The target is TsaE, the type 1 ATPase subunit of the tRNA (adenosine(37)-N6)-threonylcarbamoyltransferase complex from Candidatus Laterigemmans baculatus.

Target sequence: MPEASMQHPDDSSQHPDEFSQRPDEFFQRIELADLHDTERLGRWLAEHLPGGSCVGLVGTLGAGKTRLAQAIIAAQGVEREAVTSPTFSLLRSYAAGNRTLHHLDAYRLHDEDEFLELGVEELWEDETAVMLIEWARRVERCLPAATLWIEMEWTASERRIVTVRGHRDPWEARLAGLASEFTSA

Starting sequence of the 89-residue minibinder: GSEEKKERIEELLEEIEEEFEDEEDLDVELRVYLRNSKGNRAFIISLILRRKNGSVLTILYYLDEEEVDELLEDILDEIFDTIEQAVNQ

Predicted structure:
Amino acid sequence: MPEASMQHPDDSSQHPDEFSQRPDEFFQRIELADLHDTERLGRWLAEHLPGGSCVGLVGTLGAGKTRLAQAIIAAQGVEREAVTSPTFSLLRSYAAGNRTLHHLDAYRLHDEDEFLELGVEELWEDETAVMLIEWARRVERCLPAATLWIEMEWTASERRIVTVRGHRDPWEARLAGLASEFTSA
Amino acid sequence: GSEEKKERIEELLEEIEEEFEDEEDLDVELRVYLRNSKGNRAFIISLILRRKNGSVLTILYYLDEEEVDELLEDILDEIFDTIEQAVNQ
Repeated sequence: MPEASMQHPDDSSQHPDEFSQRPDEFFQRIELADLHDTERLGRWLAEHLPGGSCVGLVGTLGAGKTRLAQAIIAAQGVEREAVTSPTFSLLRSYAAGNRTLHHLDAYRLHDEDEFLELGVEELWEDETAVMLIEWARRVERCLPAATLWIEMEWTASERRIVTVRGHRDPWEARLAGLASEFTSA
Repeated sequence: GSEEKKERIEELLEEIEEEFEDEEDLDVELRVYLRNSKGNRAFIISLILRRKNGSVLTILYYLDEEEVDELLEDILDEIFDTIEQAVNQ
């Protein structure tokens, strides 16, 4: 039974005014012109994601979630060739300098209980680690409350619309420069 | 049963480890664990690559027991390719 067809009706991309529902929510929408902008966003995020951060990457297939995760990891000093995206891996953990990066792809998980059986909650106990989770909606209830959500949508002209959401504390202060570095959408 | 499949997977992982035991800059560790979740049995395969410079790459693969016959060979091929790629860096 394929999990992808059952649980991902694009529900977050259908809510253009959702930031007004949560007064304690940070919300920013930007446009990426091409893959170079995706890589630039990854480098910018790497400079602004402190240890202990959990990032949920959601959005349509082919929107660039993996490319963005790879750019973040590479910007932390992991060799780009080591940052490949094998088809079957669930979790890849990279130790780079004083920081550990965890890249998890929840695509093949059937439910949140499988996620919990992996013991991955222990991963965010490391206050120096950054966790990047693709298909994170499948495991949303297991993630820290302060998770940063990045939704990527592909458009027909190689452009991406990226919606960034999280609790205002801490994300408003941490990501204050985002709107000035990228085109608002 | 499940323990017999775990033992078979262990043997295959050991064969892969032996293929790379002479690499001087790369330590390869492969393990398999059996897990139960709500009546579903699954295997977790752990690959750990350690370099002399202190770098560590850890990869986990999740494999439902019912998928072993369909996917195990592909996962093992990916593991082997990942290690070969690391050797050539």

Every structure and outcome here is a computed view of the interface rather than a laboratory measurement.

When the binder replacement N36->D is modeled, the complex with the target is essentially unaffected, and the starting design remains the running best. N36, in the binder's first strand, only grazes target E117, and D36 has no lasting contact. The position appears too peripheral for the added negative charge to matter.

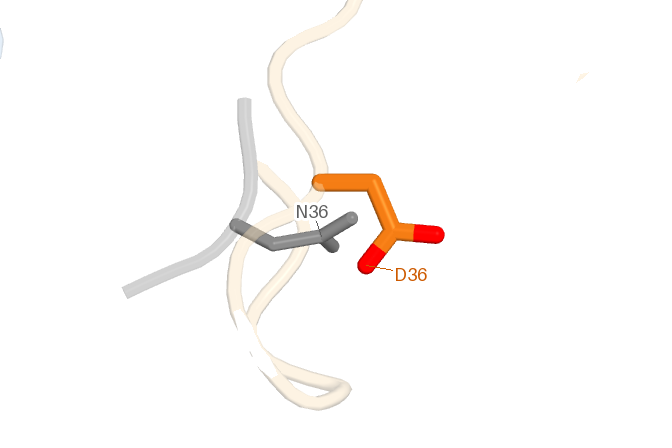
Binder replacement N36->D, with the old side chain gray and the new one orange; target residues, blue in close-ups, are too distant to appear here. In every panel, a dashed line is a polar contact in that particular model; only those that persist from model to model count as bonds in the text.

Predicted engagement of the target by the Y61->H variant wanes. Y61, in the binder's third strand, rests against target F88 and S89, and H61 keeps the same partners. The smaller, more polar histidine ring probably covers this patch less well, although the contacts alone do not show the difference.

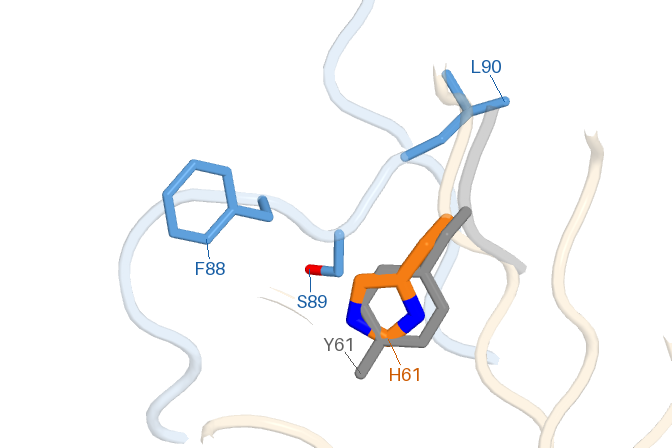
Binder replacement Y61->H with target F88, S89 and L90.

The binder bearing L60->F, Y62->A and D74->E is predicted to underperform the running best by a wide margin, and it cannot be placed reliably on the target. Beforehand, binder L60 forms backbone hydrogen bonds with target L90 and L91, binder Y62 lies against target L90 and hydrogen-bonds to R108 and E114, and binder D74 touches target F88. Crowding at position 60 and lost packing at 62 are both plausible causes, but neither is isolated.

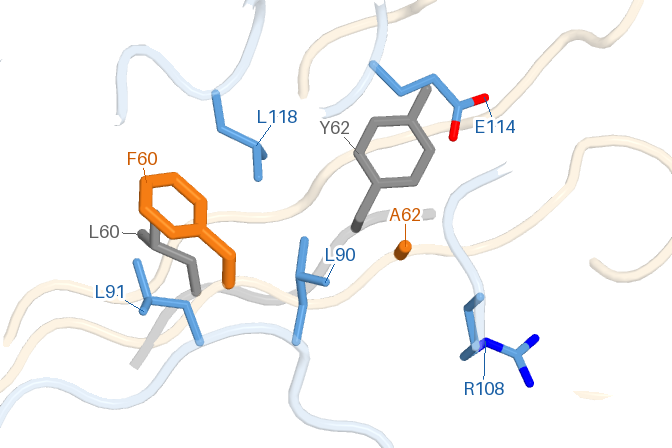
Binder replacements L60->F and Y62->A with target L90, L91, R108, E114 and L118.

Carrying V56->F, the binder is expected to bind worse than the running best. V56, in the third strand, shares a backbone hydrogen bond with target A95. F56 leans on target Y94 and A95 but lacks that bond, which suggests that the extra side-chain contact does not repay the lost strand pairing.

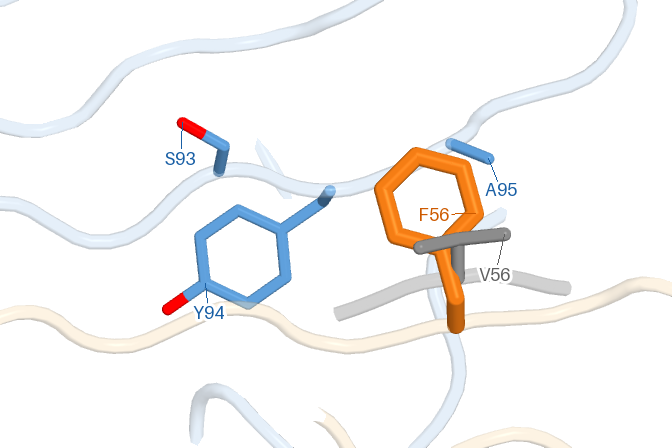
Binder replacement V56->F with target S93, Y94 and A95.

When L57->Q is modeled, the complex is severely destabilized. L57, also in the binder's third strand, sits against target Y94, whereas the variant has no dependable binding geometry. Glutamine puts a polar amide where leucine offers hydrocarbon to the aromatic ring, so this hydrophobic contact is probably an anchor of the interface.

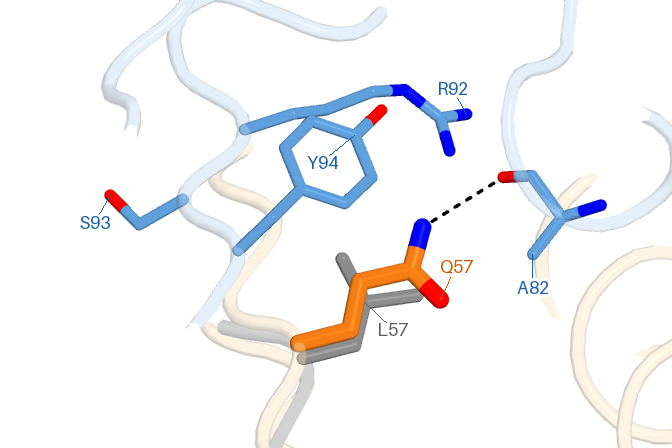
Binder replacement L57->Q with target A82, R92, S93 and Y94.

For the variant with S55->P, E67->K and L71->V, computed engagement of the target falls sharply. E67, in the binder's second helix, forms a salt bridge with target R108, which the positively charged K67 cannot keep. Binder V71 loses the leucine's faint contact with target F88 and R108, while position 55 still just brushes target A95. A hydrogen bond appears between binder Q85 and the backbone of target E81. Charge reversal is a likely contributor to the decline, though it is not tested alone.

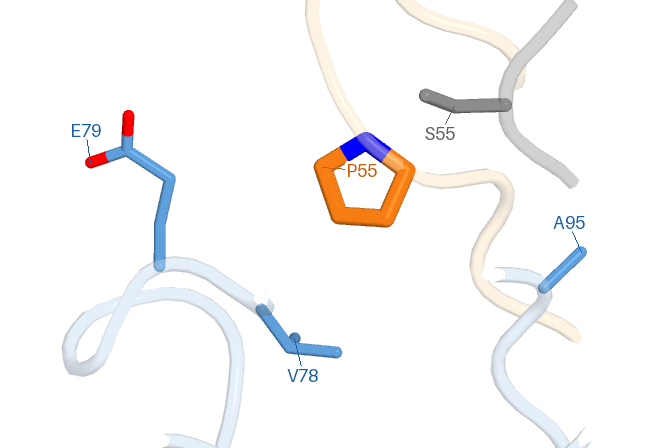
Binder replacement S55->P with target V78, E79 and A95.

The binder bearing S37->V, Y62->R and T82->E outperforms the running best in the prediction. Binder V37 settles against target D113 and E117, which serine hardly reaches. Binder R62 gives up the tyrosine's packing with target L90 but forms a salt bridge with target E114. In the second helix, E82 makes a salt bridge with target R92 where threonine has no stable partner. Binder L71 also gains packing with target F88, and binder E78 a hydrogen bond to target T87. Better charge pairing plausibly helps, but the credit belongs to the set, and all three replacements are carried forward in the new running best.

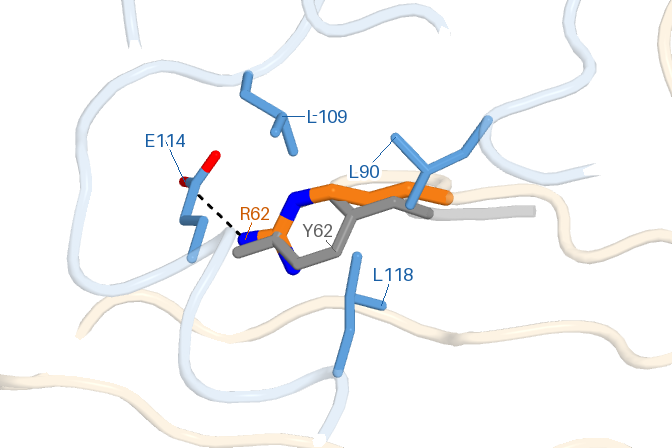
Binder replacement Y62->R with target L90, L109, E114 and L118.

Carrying E78->T, the binder is predicted to bind far worse than the new running best. From the second helix, E78 lies against T87 and F88 in a target loop, hydrogen-bonding to the former and to the backbone of the latter. T78 merely skims target F88. Threonine seems too short to hold this loop, and relief of a like-charge approach between binder D64 and target E114 does not compensate.

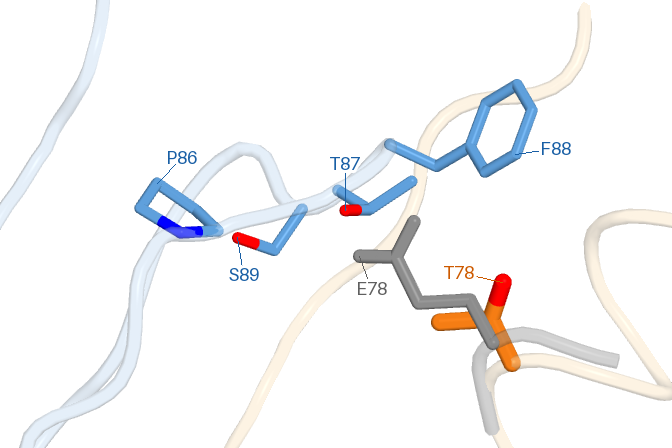
Binder replacement E78->T with target P86, T87, F88 and S89.

When G54->V, L57->F and E82->L are modeled together, the complex is strongly destabilized. Binder V54 finds no lasting partner, F57 still meets target Y94, and L82 trades the salt bridge with target R92 for a glancing contact with target P86. Binder E78 also lets go of target F88, and binder R62 approaches the like-charged target R108, although binder D64 is no longer close to target E114. The lost salt bridge and loosened loop may both contribute.

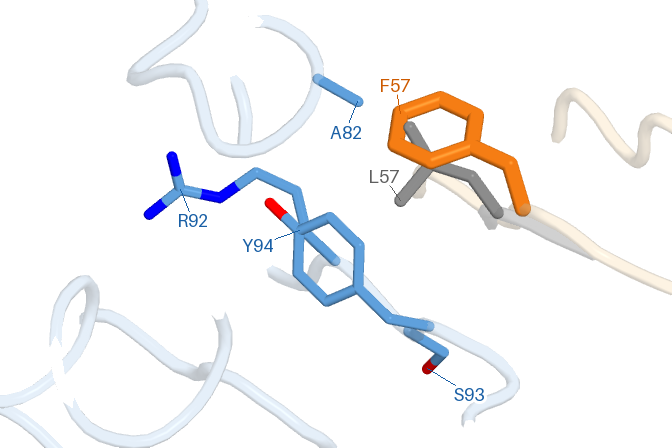
Binder replacement L57->F with target A82, R92, S93 and Y94.

Modeled engagement of the target by the E78->H variant drops steeply. Binder H78 retains packing and a hydrogen bond with target T87, but loses both the packing and the backbone hydrogen bond at target F88. Holding T87 alone therefore appears insufficient, and glutamate probably suits this site because its flexible, charged side chain reaches both loop residues.

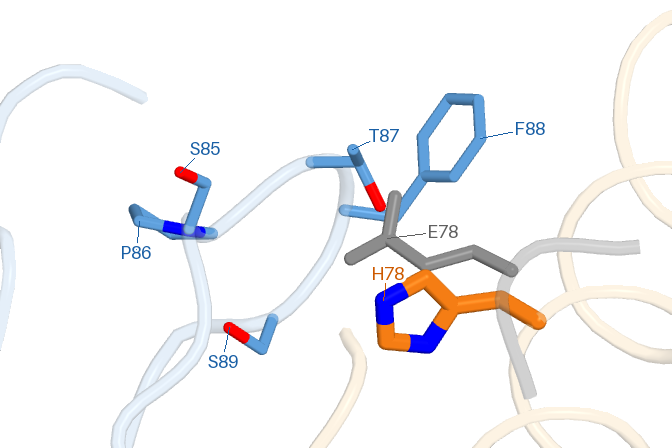
Binder replacement E78->H with target S85, P86, T87, F88 and S89.

The binder bearing G54->L, V56->Y and T58->E is computed to underperform the running best. Strand pairing survives, with binder Y56 bonded to the backbone of target A95 and binder E58 to that of target S93, while L54 has no steady partner. Binder E78 loses its hydrogen bond to target T87. New contacts, from binder R35 to target E117 and binder E82 to target T84, do not rescue the design, and no single replacement can be blamed.

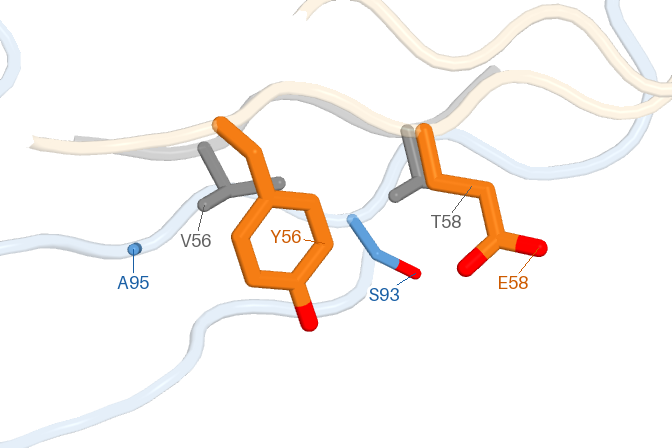
Binder replacements V56->Y and T58->E with target S93 and A95.

Carrying I75->L, E82->T and Q85->E, all in the second helix, the binder is expected to bind much worse than the running best. L75 keeps the contact with target F88, but T82 forfeits the salt bridge with target R92, and E85 loses a light touch on target E81 and A82. Binder R62 gains a backbone hydrogen bond with target F88. The missing salt bridge may explain part of the decline, as may a new negative charge near target E81.

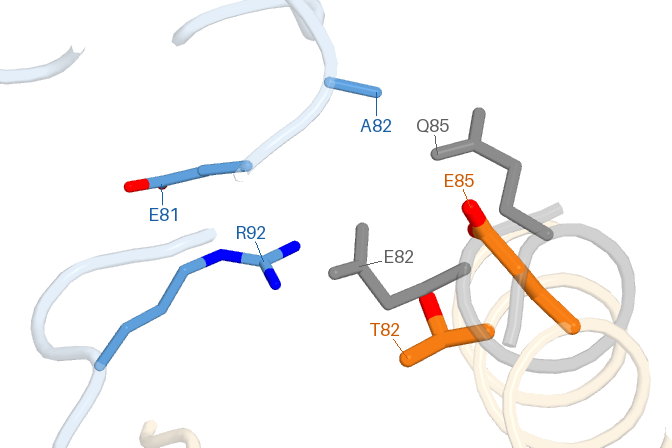
Binder replacements Q85->E and E82->T with target E81, A82 and R92.

When T58->S, D64->E and Q89->K are modeled, the complex is about as stable as before, and the running best is retained. Binder S58 preserves the backbone hydrogen bond with target S93. Binder E64 keeps a hydrogen bond to target H110 and adds packing there, but remains near the like-charged target E114. The terminal K89 stays marginal, and binder E78 loses its hydrogen bond to target T87. The replacements seem tolerated because they are conservative or peripheral.

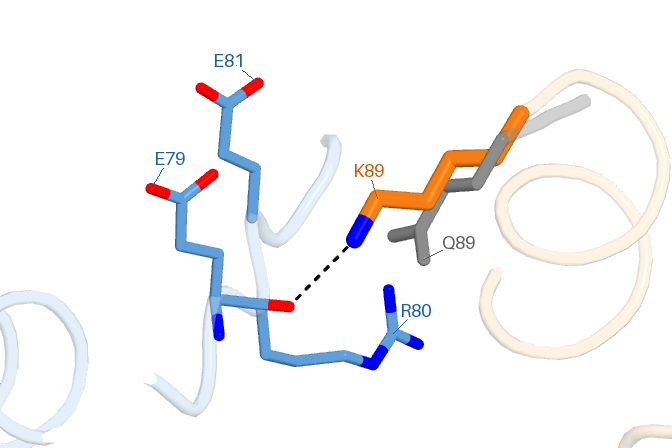
Binder replacement Q89->K with target E79, R80 and E81.

For the variant with T58->E, R62->N and E78->S, predicted engagement weakens greatly. Binder E58 maintains backbone pairing with target S93, but the neutral N62 lies against target L90 and makes no salt bridge with target E114. Binder S78 reaches the backbone of target T87 and loses target F88. This agrees with the earlier replacements at position 78, although the lost charge pair may add to the cost.

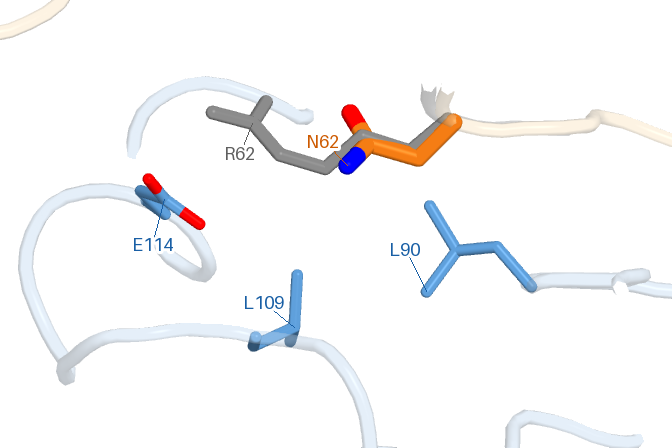
Binder replacement R62->N with target L90, L109 and E114.

The binder bearing E78->Q, E82->Y and Q89->Y falls far below the running best in the prediction, and no trustworthy arrangement of the complex emerges. The design removes the carboxylates that hold target T87, F88 and R92. Their loss is a reasonable explanation, but there are no reliable new contacts to check it against.

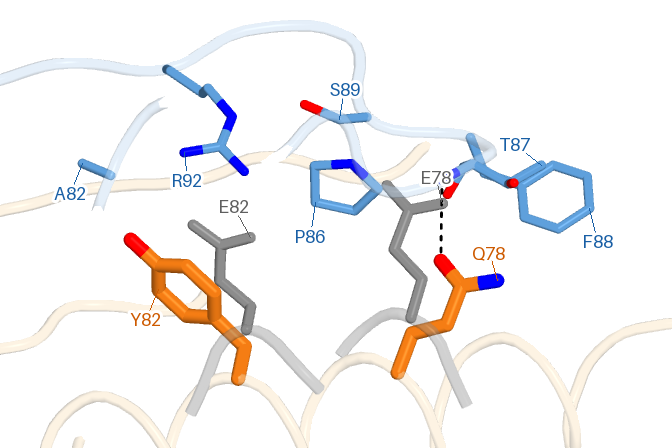
Binder replacements E78->Q and E82->Y with target A82, P86, T87, F88, S89 and R92.

Carrying L57->N, I59->M and E67->G, the binder is predicted to bind far worse, and its position on the target is uncertain. In the running best, L57 meets target Y94, I59 lies against target S89 and R92, and E67 pairs with target R108. A polar residue at 57 recalls L57->Q, while glycine removes a charge and may weaken the helix; these effects cannot be separated.

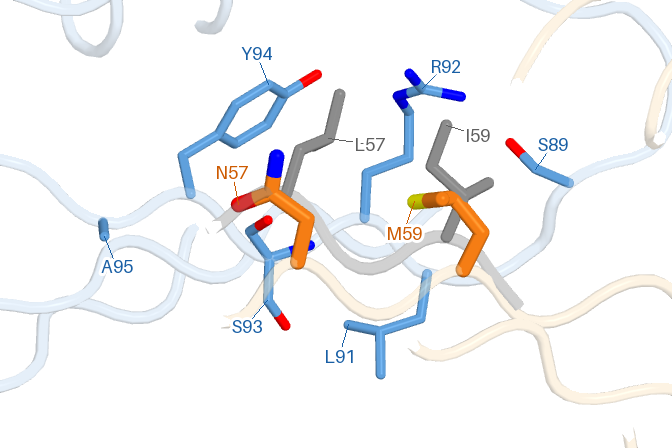
Binder replacements L57->N and I59->M with target S89, L91, R92, S93, Y94 and A95.

When G54->P is modeled, the complex is stabilized, and this design becomes the running best. G54, in the loop before the binder's third strand, scarcely contacts target A95, whereas P54 nestles against target V78, A82 and Y94. Neighboring binder N53 gains packing with target V78 and E79 and a hydrogen bond to the backbone of target G77. The gain comes despite lost packing between binder L71 and target F88 and a lost hydrogen bond between binder E78 and target T87. Valine and leucine at 54, tried only in combinations, find no steady contact, so proline's constraint on the loop may matter more than hydrophobicity alone.

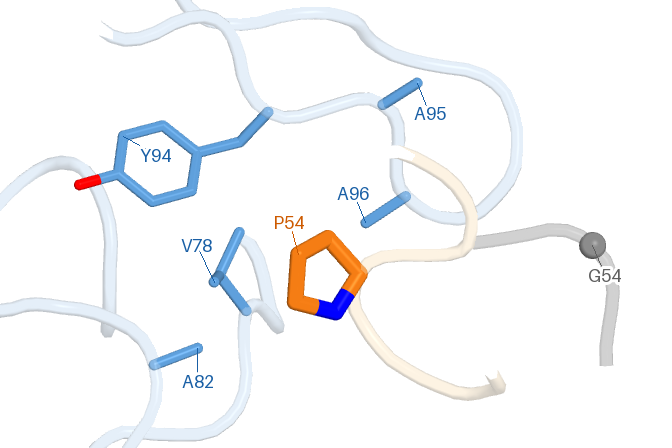
Binder replacement G54->P, with the old binder laid onto the new pose, beside target V78, A82, Y94, A95 and A96.

Computed engagement of the target by the V56->I variant wanes sharply. Binder I56 keeps the backbone hydrogen bond with target A95, but binder N53 loses its contacts with target G77, V78 and E79, even as binder L71 regains target F88. The slightly larger side chain may shift the adjacent loop, which is consistent with the poorer results of designs carrying phenylalanine or tyrosine here.

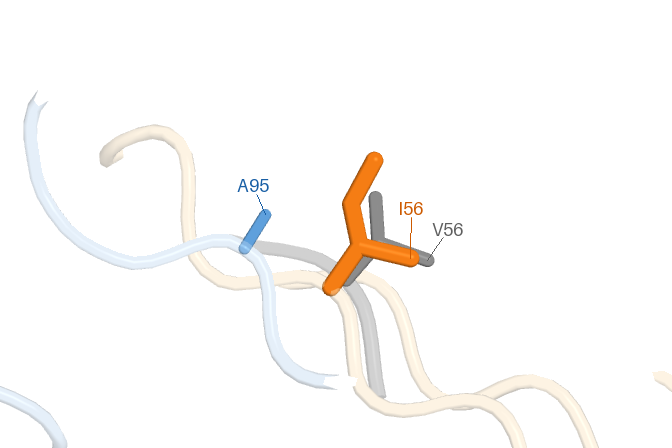
Binder replacement V56->I with target A95.

The best design overall carries S37->V, G54->P, Y62->R and T82->E. It is predicted to bind far better than the starting design, and its interface is modeled with confidence.

Final sequence: GSEEKKERIEELLEEIEEEFEDEEDLDVELRVYLRNVKGNRAFIISLILRRKNPSVLTILYRLDEEEVDELLEDILDEIFDEIEQAVNQ

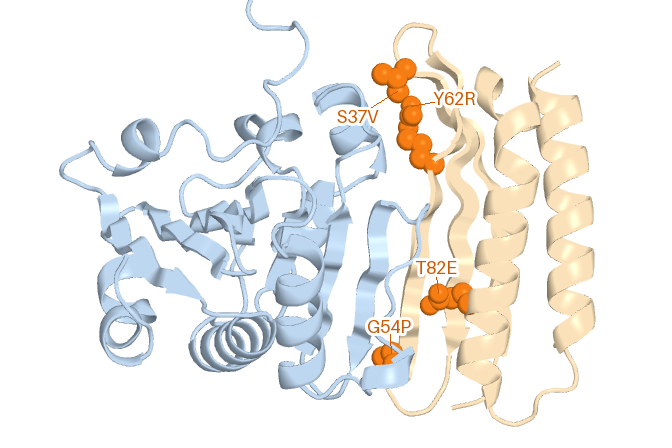
The whole final complex, with the target pale blue, the binder pale orange and the side chains that differ from the start as orange spheres.

The predictions favor a binder whose third strand pairs, through the backbone of positions 56, 58 and 60, with target A95, S93, L91 and L90. Along that strand they favor a compact valine at 56, a hydrophobic leucine at 57 against target Y94, and tyrosine over histidine at 61 against target F88 and S89. In the second helix they strongly favor glutamate at 78 to hold target T87 and F88, and proline at 54 extends the interface toward target V78 and A82.

They also favor complementary charges: basic residues at binder 38 and 62 opposite target D113 and E114, and glutamates at binder 67 and 82 opposite target R108 and R92. That preference, like the one for valine at 37, rests on contacts and combined replacements rather than isolated tests. Binder positions 36, 58, 64 and 89 appear to tolerate modest changes. The predictions argue against polar residues at 57, larger residues at 56, replacing the glutamate at 78, and removing the negative charge at 67 or 82.